Client: The target is the Smr domain-containing protein from the Terrabacteria group.
Target sequence: MHNLNLMGSNHLPSIDLHGMDRDTARILSKEFLEDQYSLGKRAVVIIHGKGKRVLKQEIHEMLKREKIVQDFFIDFFNDGATIVELIEKTKN
Starting nanobody, numbered sequentially along the chain: QVQLVESGGALVQPGGSLRLSCAASGFTLRTGSMRWYRQAPGKEREWVAGMYVLFGSTSYEDSVKGRFTISRDDARNTVYLQMNSLKPEDTAVYYCNVDSGGDYWGQGTQVTVSS

This is the structural model for those sequences.
């Protein structure tokens, strides 16, 4: 109960990339995004860590190219995590 | 190309009010995270208020809660900070920050609260 995320991101689906190399992290993150999108989720969290700028950069470049990603930004309360906003899934 | 420009900073007396504006150009303030920071001379920049657009949620630093309000106007592509009941300790340069697929900062606007 010490997570002071007053903006409501602490219950979002998340993936933790700790210990992964760049290629594995990118592939698993992409699969995670696709899975959550198929479930109708509007937002998810990707945890990439504070000290792994290369990992953050790789993930952010992937996010810029993903068609289901509407926007993304660093979690205000955890700069080792990126909040990803997904486009709204159509009824089909 | 992408630019944030703050305005509205002024000299005011204690107990006064100001509304700061942050006009965005080169992108649209419909998603992402919108924030205000401030920095007093000789101190580190500190977070003041934030908004996650998708959730419509806001949060405030304890010392400004109840006095400051962050908001946005989509039609004007502008973020606001309404500051009421201003105190001398609110004196600082106020910075607008937007994180929307990238981190963007304005140049700041000076707020001085002094009798």

Consultant: Every effect discussed here is computed, not measured: it is read from predicted structures judged at the binding interface.

Client: The first variant has lysine in place of Arg35, in the first binding loop (CDR1), and arginine in place of Gly101, in the third (CDR3). How does it fare?

Consultant: It is a better predicted binder than the start, so it becomes the current lead. Arg101 keeps the backbone hydrogen bonds that Gly101 makes to the target's Asp71 and Phe72. Its new side chain adds contact with both residues and a hydrogen bond to the backbone of Val69. Lys35 stays against Phe76 but loses a hydrogen bond to the backbone of Ile74. The gain probably comes from Arg101's long, positive side chain beside acidic Asp71, though the two substitutions are not separated.

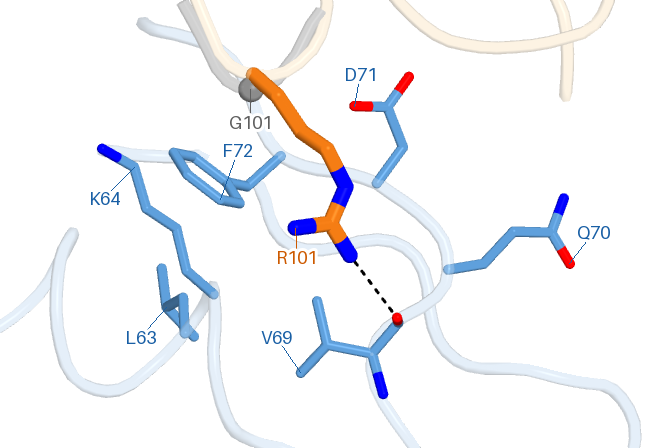
Arginine in place of the binder's Gly101, with the old side chain gray, the new one orange and target residues including Val69, Asp71 and Phe72 blue. Dashes in these pictures mark polar contacts in a single prediction; a bond that most other predictions lack is treated as absent in the text.

Client: Next, glutamate in place of Met51, in the second loop (CDR2), and asparagine in place of Ser100, in CDR3?

Consultant: Predicted binding is much weaker, and the current lead stays. In that lead, Met51 only grazes the target's Met7 and Phe76, while Ser100's side chain hydrogen-bonds to Asp71. The model can no longer place either new residue reliably. Glu51 brings a negative charge to a largely nonpolar spot, which may contribute; the share due to Asn100 is unknown.

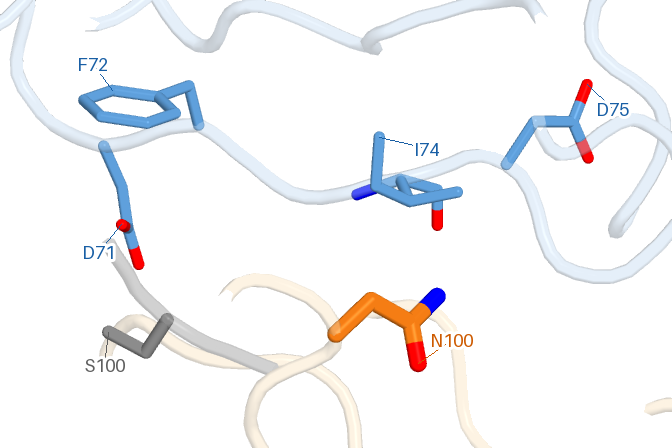
Asparagine in place of the binder's Ser100, laid onto the earlier design's pose, near the target's Asp71, Phe72, Ile74 and Asp75.

Client: What about leucine in place of Met34, in CDR1, with tryptophan in place of Phe55, in CDR2?

Consultant: This variant is predicted to bind more tightly and is the new lead. Trp55 keeps Phe55's contacts with the target's Leu12 and Ala43 and adds His11 and Ile83. Met34's faint touch on Phe76 disappears with Leu34, and the binder's Tyr52 loses a hydrogen bond to the backbone of Phe76. The larger aromatic surface of Trp55 is the likelier source of the gain, but the pair was tried together.

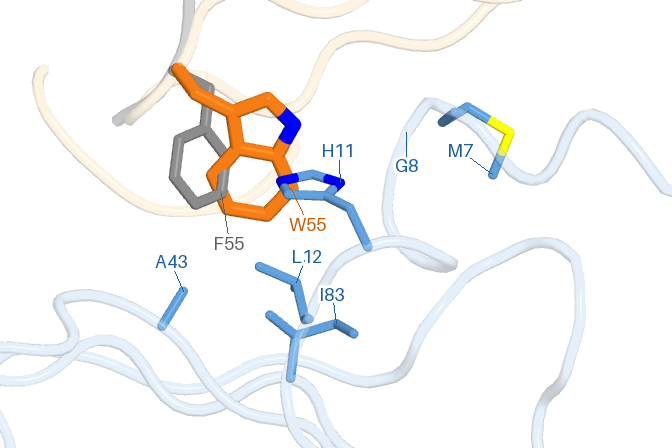
Tryptophan in place of the binder's Phe55, near the target's His11, Leu12, Ala43 and Ile83.

Client: Now three at once: leucine in place of Thr31, in CDR1, plus tryptophan in place of Tyr52 and glutamine in place of Leu54, both in CDR2.

Consultant: It is expected to be a far weaker binder, so the current lead is kept. Leu31 still touches the target's Gln70 and Asp71 but cannot make Thr31's side-chain hydrogen bond to Asp71. Trp52 gives up Tyr52's bond to Asp75, gains one to Glu85, and spreads over Met7, Leu12, Ala43 and Ile83. Gln54 keeps Glu85 but loses Arg42. Elsewhere, Gly32 loses its backbone bond to Glu85. Losing polar partners may outweigh the added surface, but the contacts don't settle it.

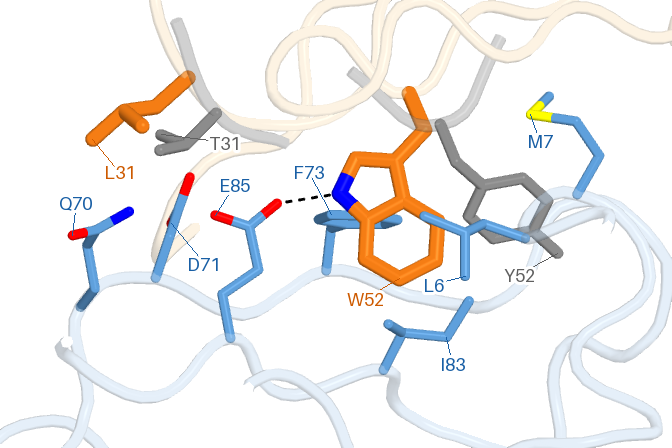
Tryptophan in place of the binder's Tyr52 and leucine in place of Thr31, near the target's Gln70, Asp71, Phe73, Ile83 and Glu85.

Client: Another triple: alanine in place of Ser33, in CDR1, with lysine in place of Tyr52 and phenylalanine in place of Leu54, in CDR2?

Consultant: Predicted binding is stronger, and this variant becomes the lead. Ala33 keeps Ser33's contacts with the target's Phe73 and Phe76. Lys52 also stays on those two rings, though it loses Tyr52's hydrogen bond to Asp75. Phe54 remains against Arg42 but leaves Glu85. Elsewhere, Lys35 regains the bond to the backbone of Ile74, and Ser59 now meets Phe76. Nonpolar Ala33 plausibly suits the phenylalanines better than serine does, but no single substitution can claim the gain.

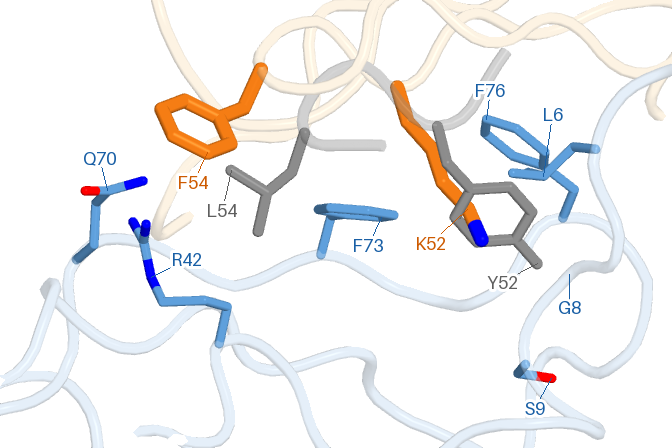
Lysine in place of the binder's Tyr52 and phenylalanine in place of Leu54, near the target's Arg42, Phe73 and Phe76.

Client: How about histidine in place of Gly32, in CDR1, and tyrosine in place of Thr58, in CDR2?

Consultant: Predicted binding is sharply reduced, and the lead is unchanged. Gly32 uses its backbone to hydrogen-bond with the target's Asp71 and Glu85; Thr58 has no steady contact. Neither replacement settles into a dependable position. The bulk of a histidine side chain may disturb that close backbone approach, though Tyr58 could share the blame.

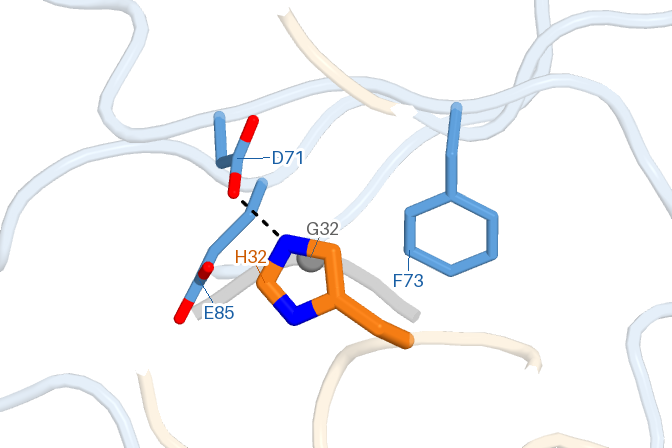
Histidine in place of the binder's Gly32, near the target's Asp71, Phe73 and Glu85.

Client: And asparagine in place of Ala33, proline in place of Ser59 and glutamate in place of Ser100, one in each loop?

Consultant: This is a much poorer predicted binder, and the lead holds. Before the change, Ala33 sits on the target's Phe73 and Phe76, Ser59 touches Phe76 and Phe77, and Ser100 bonds to Asp71. All three replacements lose a reliable placement. One likely problem is Glu100, whose negative charge would face that of Asp71.

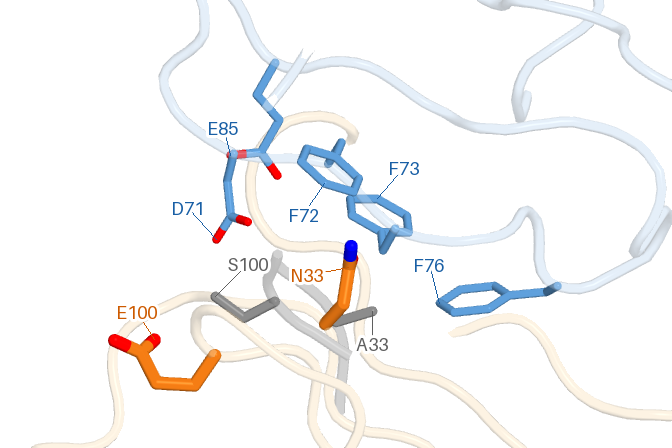
Asparagine in place of the binder's Ala33 and glutamate in place of Ser100, laid onto the earlier design's pose, near the target's Asp71, Phe73 and Phe76.

Client: Suppose tyrosine takes the place of Ser57, in CDR2, and leucine the place of Arg101, in CDR3.

Consultant: Such a variant is predicted to bind far more weakly; the lead remains. Ser57 merely brushes the target's Leu6, whereas Arg101 hydrogen-bonds to the backbone of Val69 and lies along Asp71 and Phe72. The modelled placement of both new residues is unreliable. Leu101 has neither the charge nor the hydrogen-bonding side chain of arginine, which probably matters, though Tyr57 is a possible factor too.

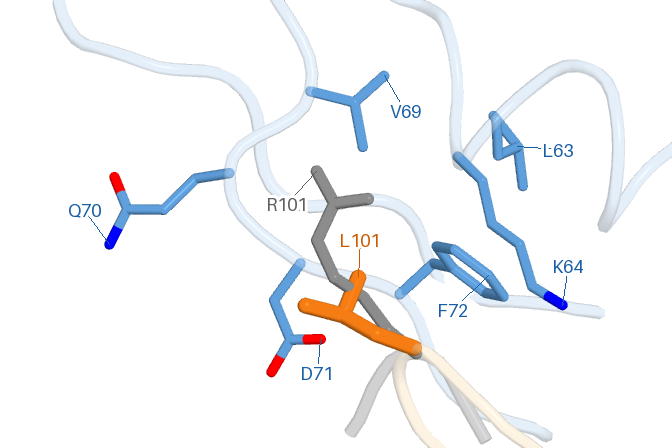
Leucine in place of the binder's Arg101, near the target's Val69, Gln70, Asp71 and Phe72.

Client: Threonine in place of Gly32, in CDR1, together with aspartate in place of Arg101, in CDR3?

Consultant: Predicted binding is much weaker, leaving the lead as it was. The backbone bonds from Gly32 to the target's Asp71 and Glu85, and Arg101's bonds and contacts around Val69, Asp71 and Phe72, are no longer seen with confidence. Asp101 replaces a positive charge with a negative one beside Asp71, so repulsion is a fair inference, with Thr32's part unresolved.

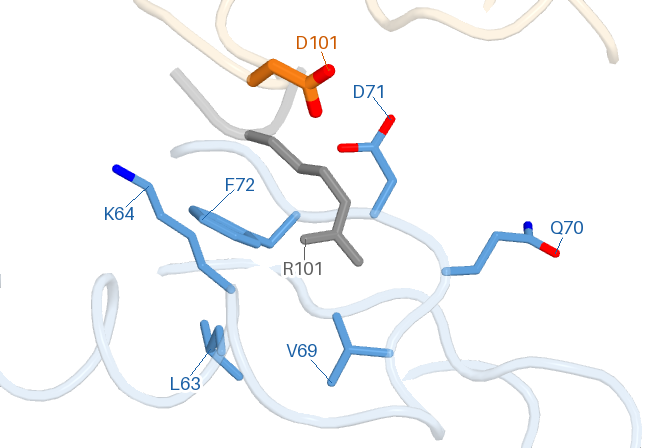
Aspartate in place of the binder's Arg101, laid onto the earlier design's pose, near the target's Val69, Asp71 and Phe72.

Client: Staying in CDR3, what do arginine in place of Asp99 and tyrosine in place of Arg101 do?

Consultant: They make a far weaker predicted binder, and the lead is retained. Asp99's side chain hydrogen-bonds to the backbone of the target's Ile74 and touches Phe73; Arg101 serves Val69, Asp71 and Phe72. Neither set of contacts is reliably recovered. Arg99 is longer and opposite in charge to aspartate, so it is unlikely to replace that bond, but Tyr101 may hurt as well.

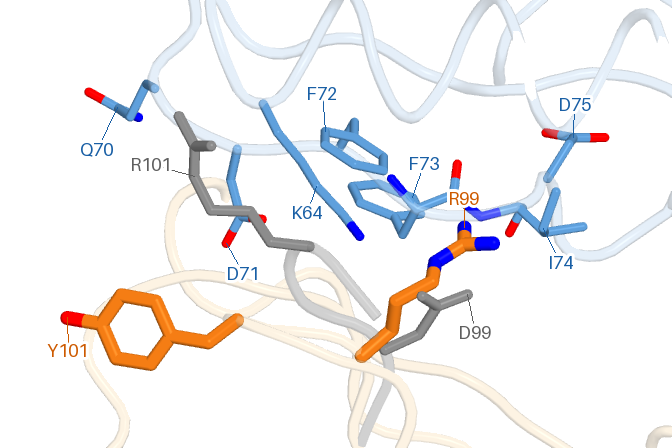
Tyrosine in place of the binder's Arg101 and arginine in place of Asp99, laid onto the earlier design's pose, near the target's Asp71, Phe72, Phe73 and Ile74.

Client: Then glutamate in place of Ala33, in CDR1, and serine in place of Trp55, in CDR2?

Consultant: A large drop in predicted binding follows, so the lead carries on. Ala33 rests on the target's Phe73 and Phe76, and Trp55 on Ala43 and Glu85. The replacements have no trustworthy position. Ser55 gives up nearly all of tryptophan's aromatic surface, a plausible cost, while charged Glu33 is another suspect.

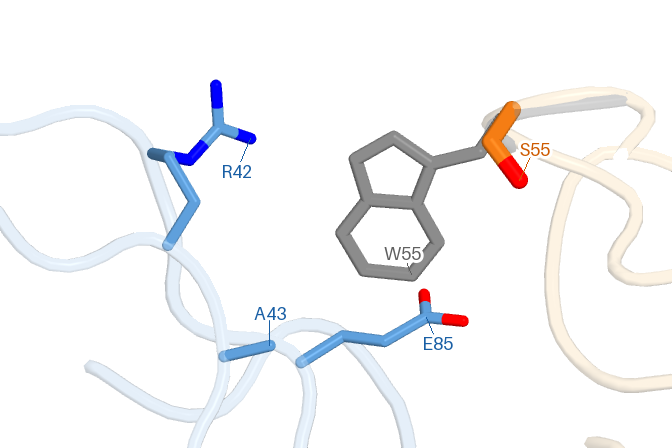
Serine in place of the binder's Trp55, laid onto the earlier design's pose, near the target's Arg42, Ala43 and Glu85.

Client: Another triple: leucine in place of Gly32, threonine in place of Ser59 and valine in place of Ser100, again one per loop.

Consultant: It is expected to be a much weaker binder, and the lead does not change. At stake are Gly32's backbone bonds to the target's Asp71 and Glu85, Ser59's contacts with Phe76 and Phe77, and Ser100's bond to Asp71. None is confidently kept. Val100's side chain cannot hydrogen-bond, which may explain part of the loss.

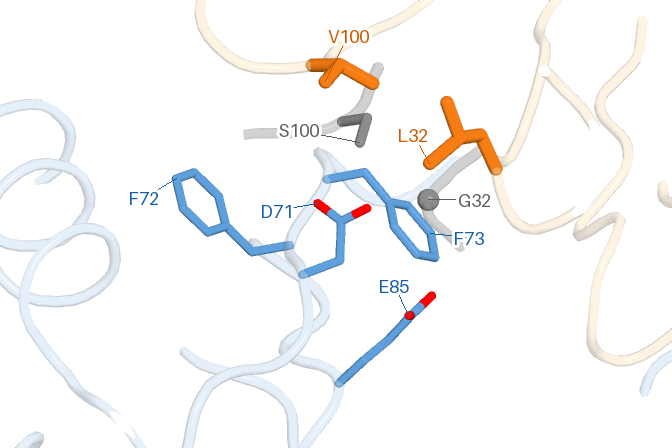
Leucine in place of the binder's Gly32 and valine in place of Ser100, laid onto the earlier design's pose, near the target's Asp71, Phe73 and Glu85.

Client: Does tryptophan in place of Ala33, in CDR1, work alongside serine in place of Arg101, in CDR3?

Consultant: Predicted binding is far weaker, and the lead stands. Ala33 is a small residue against the target's Phe73 and Phe76, and Arg101 reaches Val69, Asp71 and Phe72. The model loses confidence in both sites. Tryptophan is perhaps too large for Ala33's place, but short, uncharged Ser101 could be equally costly.

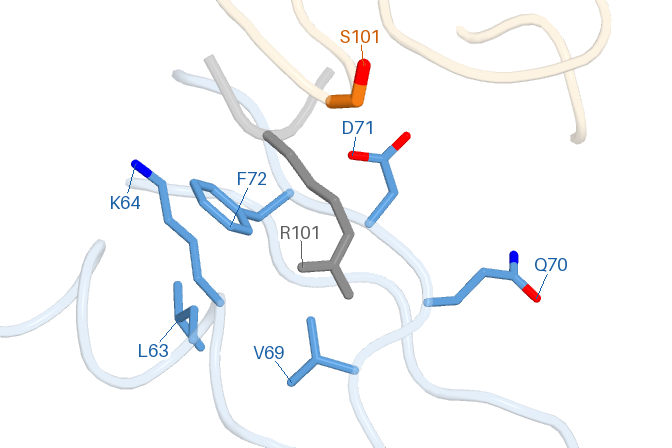
Serine in place of the binder's Arg101, laid onto the earlier design's pose, near the target's Val69, Asp71 and Phe72.

Client: What of histidine in place of Gly50 and tryptophan in place of Ser59, both in CDR2, with tyrosine in place of Ser100, in CDR3?

Consultant: This too is a much poorer predicted binder, so the lead is kept. Gly50 just skims the target's Phe76, Ser59 touches Phe76 and Phe77, and Ser100 bonds to Asp71. No replacement finds a dependable place. Three small residues become large rings at once, and crowding is the simplest inference.

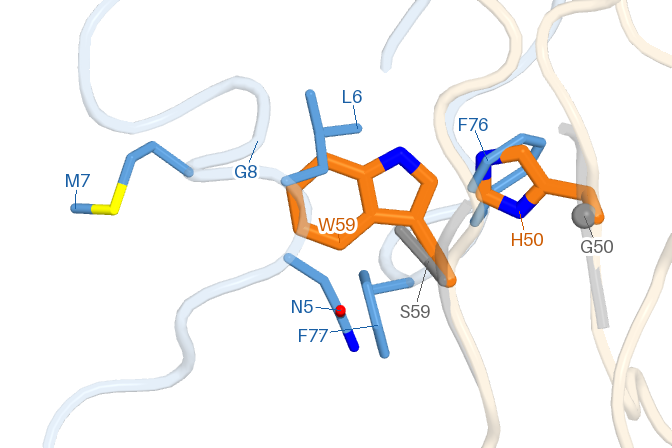
Tryptophan in place of the binder's Ser59 and histidine in place of Gly50, laid onto the earlier design's pose, near the target's Leu6, Met7, Phe76 and Phe77.

Client: A smaller change, then: alanine in place of Gly50, in CDR2, and aspartate in place of Ser100, in CDR3?

Consultant: Even so, predicted binding is greatly reduced, and the lead survives. Gly50's slight contact with the target's Phe76 and Ser100's bond to Asp71 both drop out of the confident picture. Asp100 would set a negative charge near Asp71, a likely penalty, though Ala50 cannot be cleared.

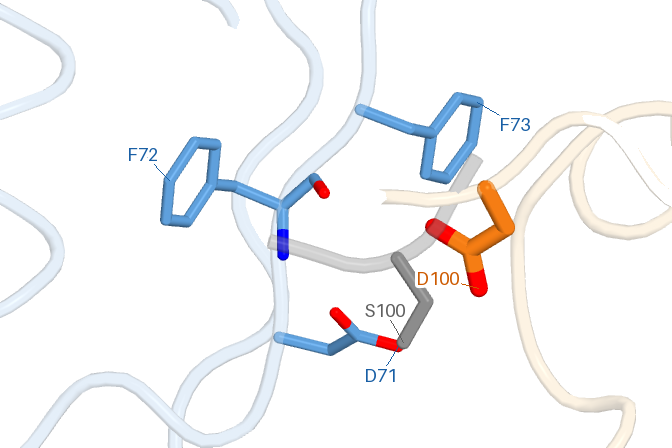
Aspartate in place of the binder's Ser100, near the target's Asp71, Phe72 and Phe73.

Client: And arginine in place of Lys35, in CDR1, isoleucine in place of Lys52, in CDR2, and glycine in place of Arg101, in CDR3?

Consultant: This variant is predicted to bind far more weakly, and the lead is again unchanged. Here the binding pose is still resolved. Arg35 matches Lys35's contacts with the target's Ile74 and Phe76, and Ile52 stays on Phe73 and Phe76 while adding Met7. Gly101 keeps the backbone bonds to Asp71 and Phe72 but loses the side-chain bond to Val69 and the contact with Asp71 and Phe72. Losing arginine's side chain is the clearest deficit, though the loss of Lys52's charge may also count.

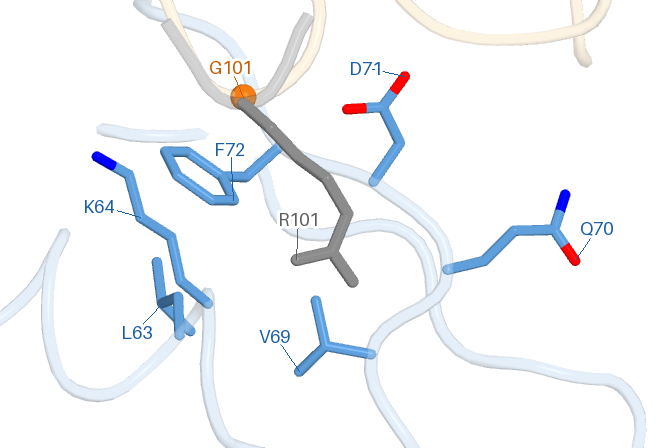
Glycine in place of the binder's Arg101, near the target's Val69, Gln70, Asp71 and Phe72.

Client: Which design is the overall best, then?

Consultant: It is the variant that brought in Ala33, Lys52 and Phe54, on top of Lys35, Arg101, Leu34 and Trp55 from the earlier leads. It is a far stronger predicted binder than the start, though its modelled interface is only moderately confident.
Final sequence: QVQLVESGGALVQPGGSLRLSCAASGFTLRTGALKWYRQAPGKEREWVAGMKVFWGSTSYEDSVKGRFTISRDDARNTVYLQMNSLKPEDTAVYYCNVDSRGDYWGQGTQVTVSS

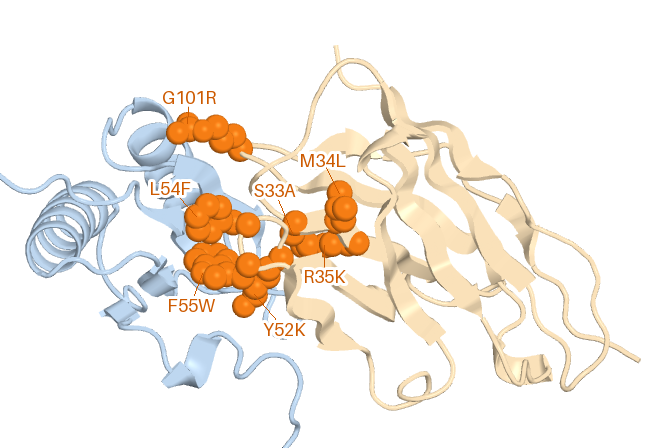
The whole final complex, with the target pale blue, the binder pale orange and the side chains that differ from the start as orange spheres.

Client: So what does this target want from a binder?

Consultant: The predictions favor a polar CDR3 against the target's Val69–Ile74 stretch: arginine at 101, serine at 100 and aspartate at 99. Every replacement tried at these positions in the leads carrying Arg101 comes with a large predicted loss, though always alongside another change. Extra negative charge near Asp71 looks especially risky.

In CDR1, they favor glycine at 32, whose backbone meets Asp71 and Glu85, and small, nonpolar alanine at 33 against Phe73 and Phe76. Threonine at 31 offers a side-chain bond to Asp71. Lysine at 35 fits, but arginine makes similar contacts, so that preference is uncertain.

In CDR2, a broad aromatic at 55 is favored, with tryptophan ahead of phenylalanine. Lysine at 52 and phenylalanine at 54 belong to the best design, but their separate worth is untested. Small residues at 50 and 59 are the safer choice beside Phe76 and Phe77. What to avoid is bulk at 32, 33, 50 or 59, and the loss of arginine at 101. Since no substitution was tested alone, these are leanings, not rules.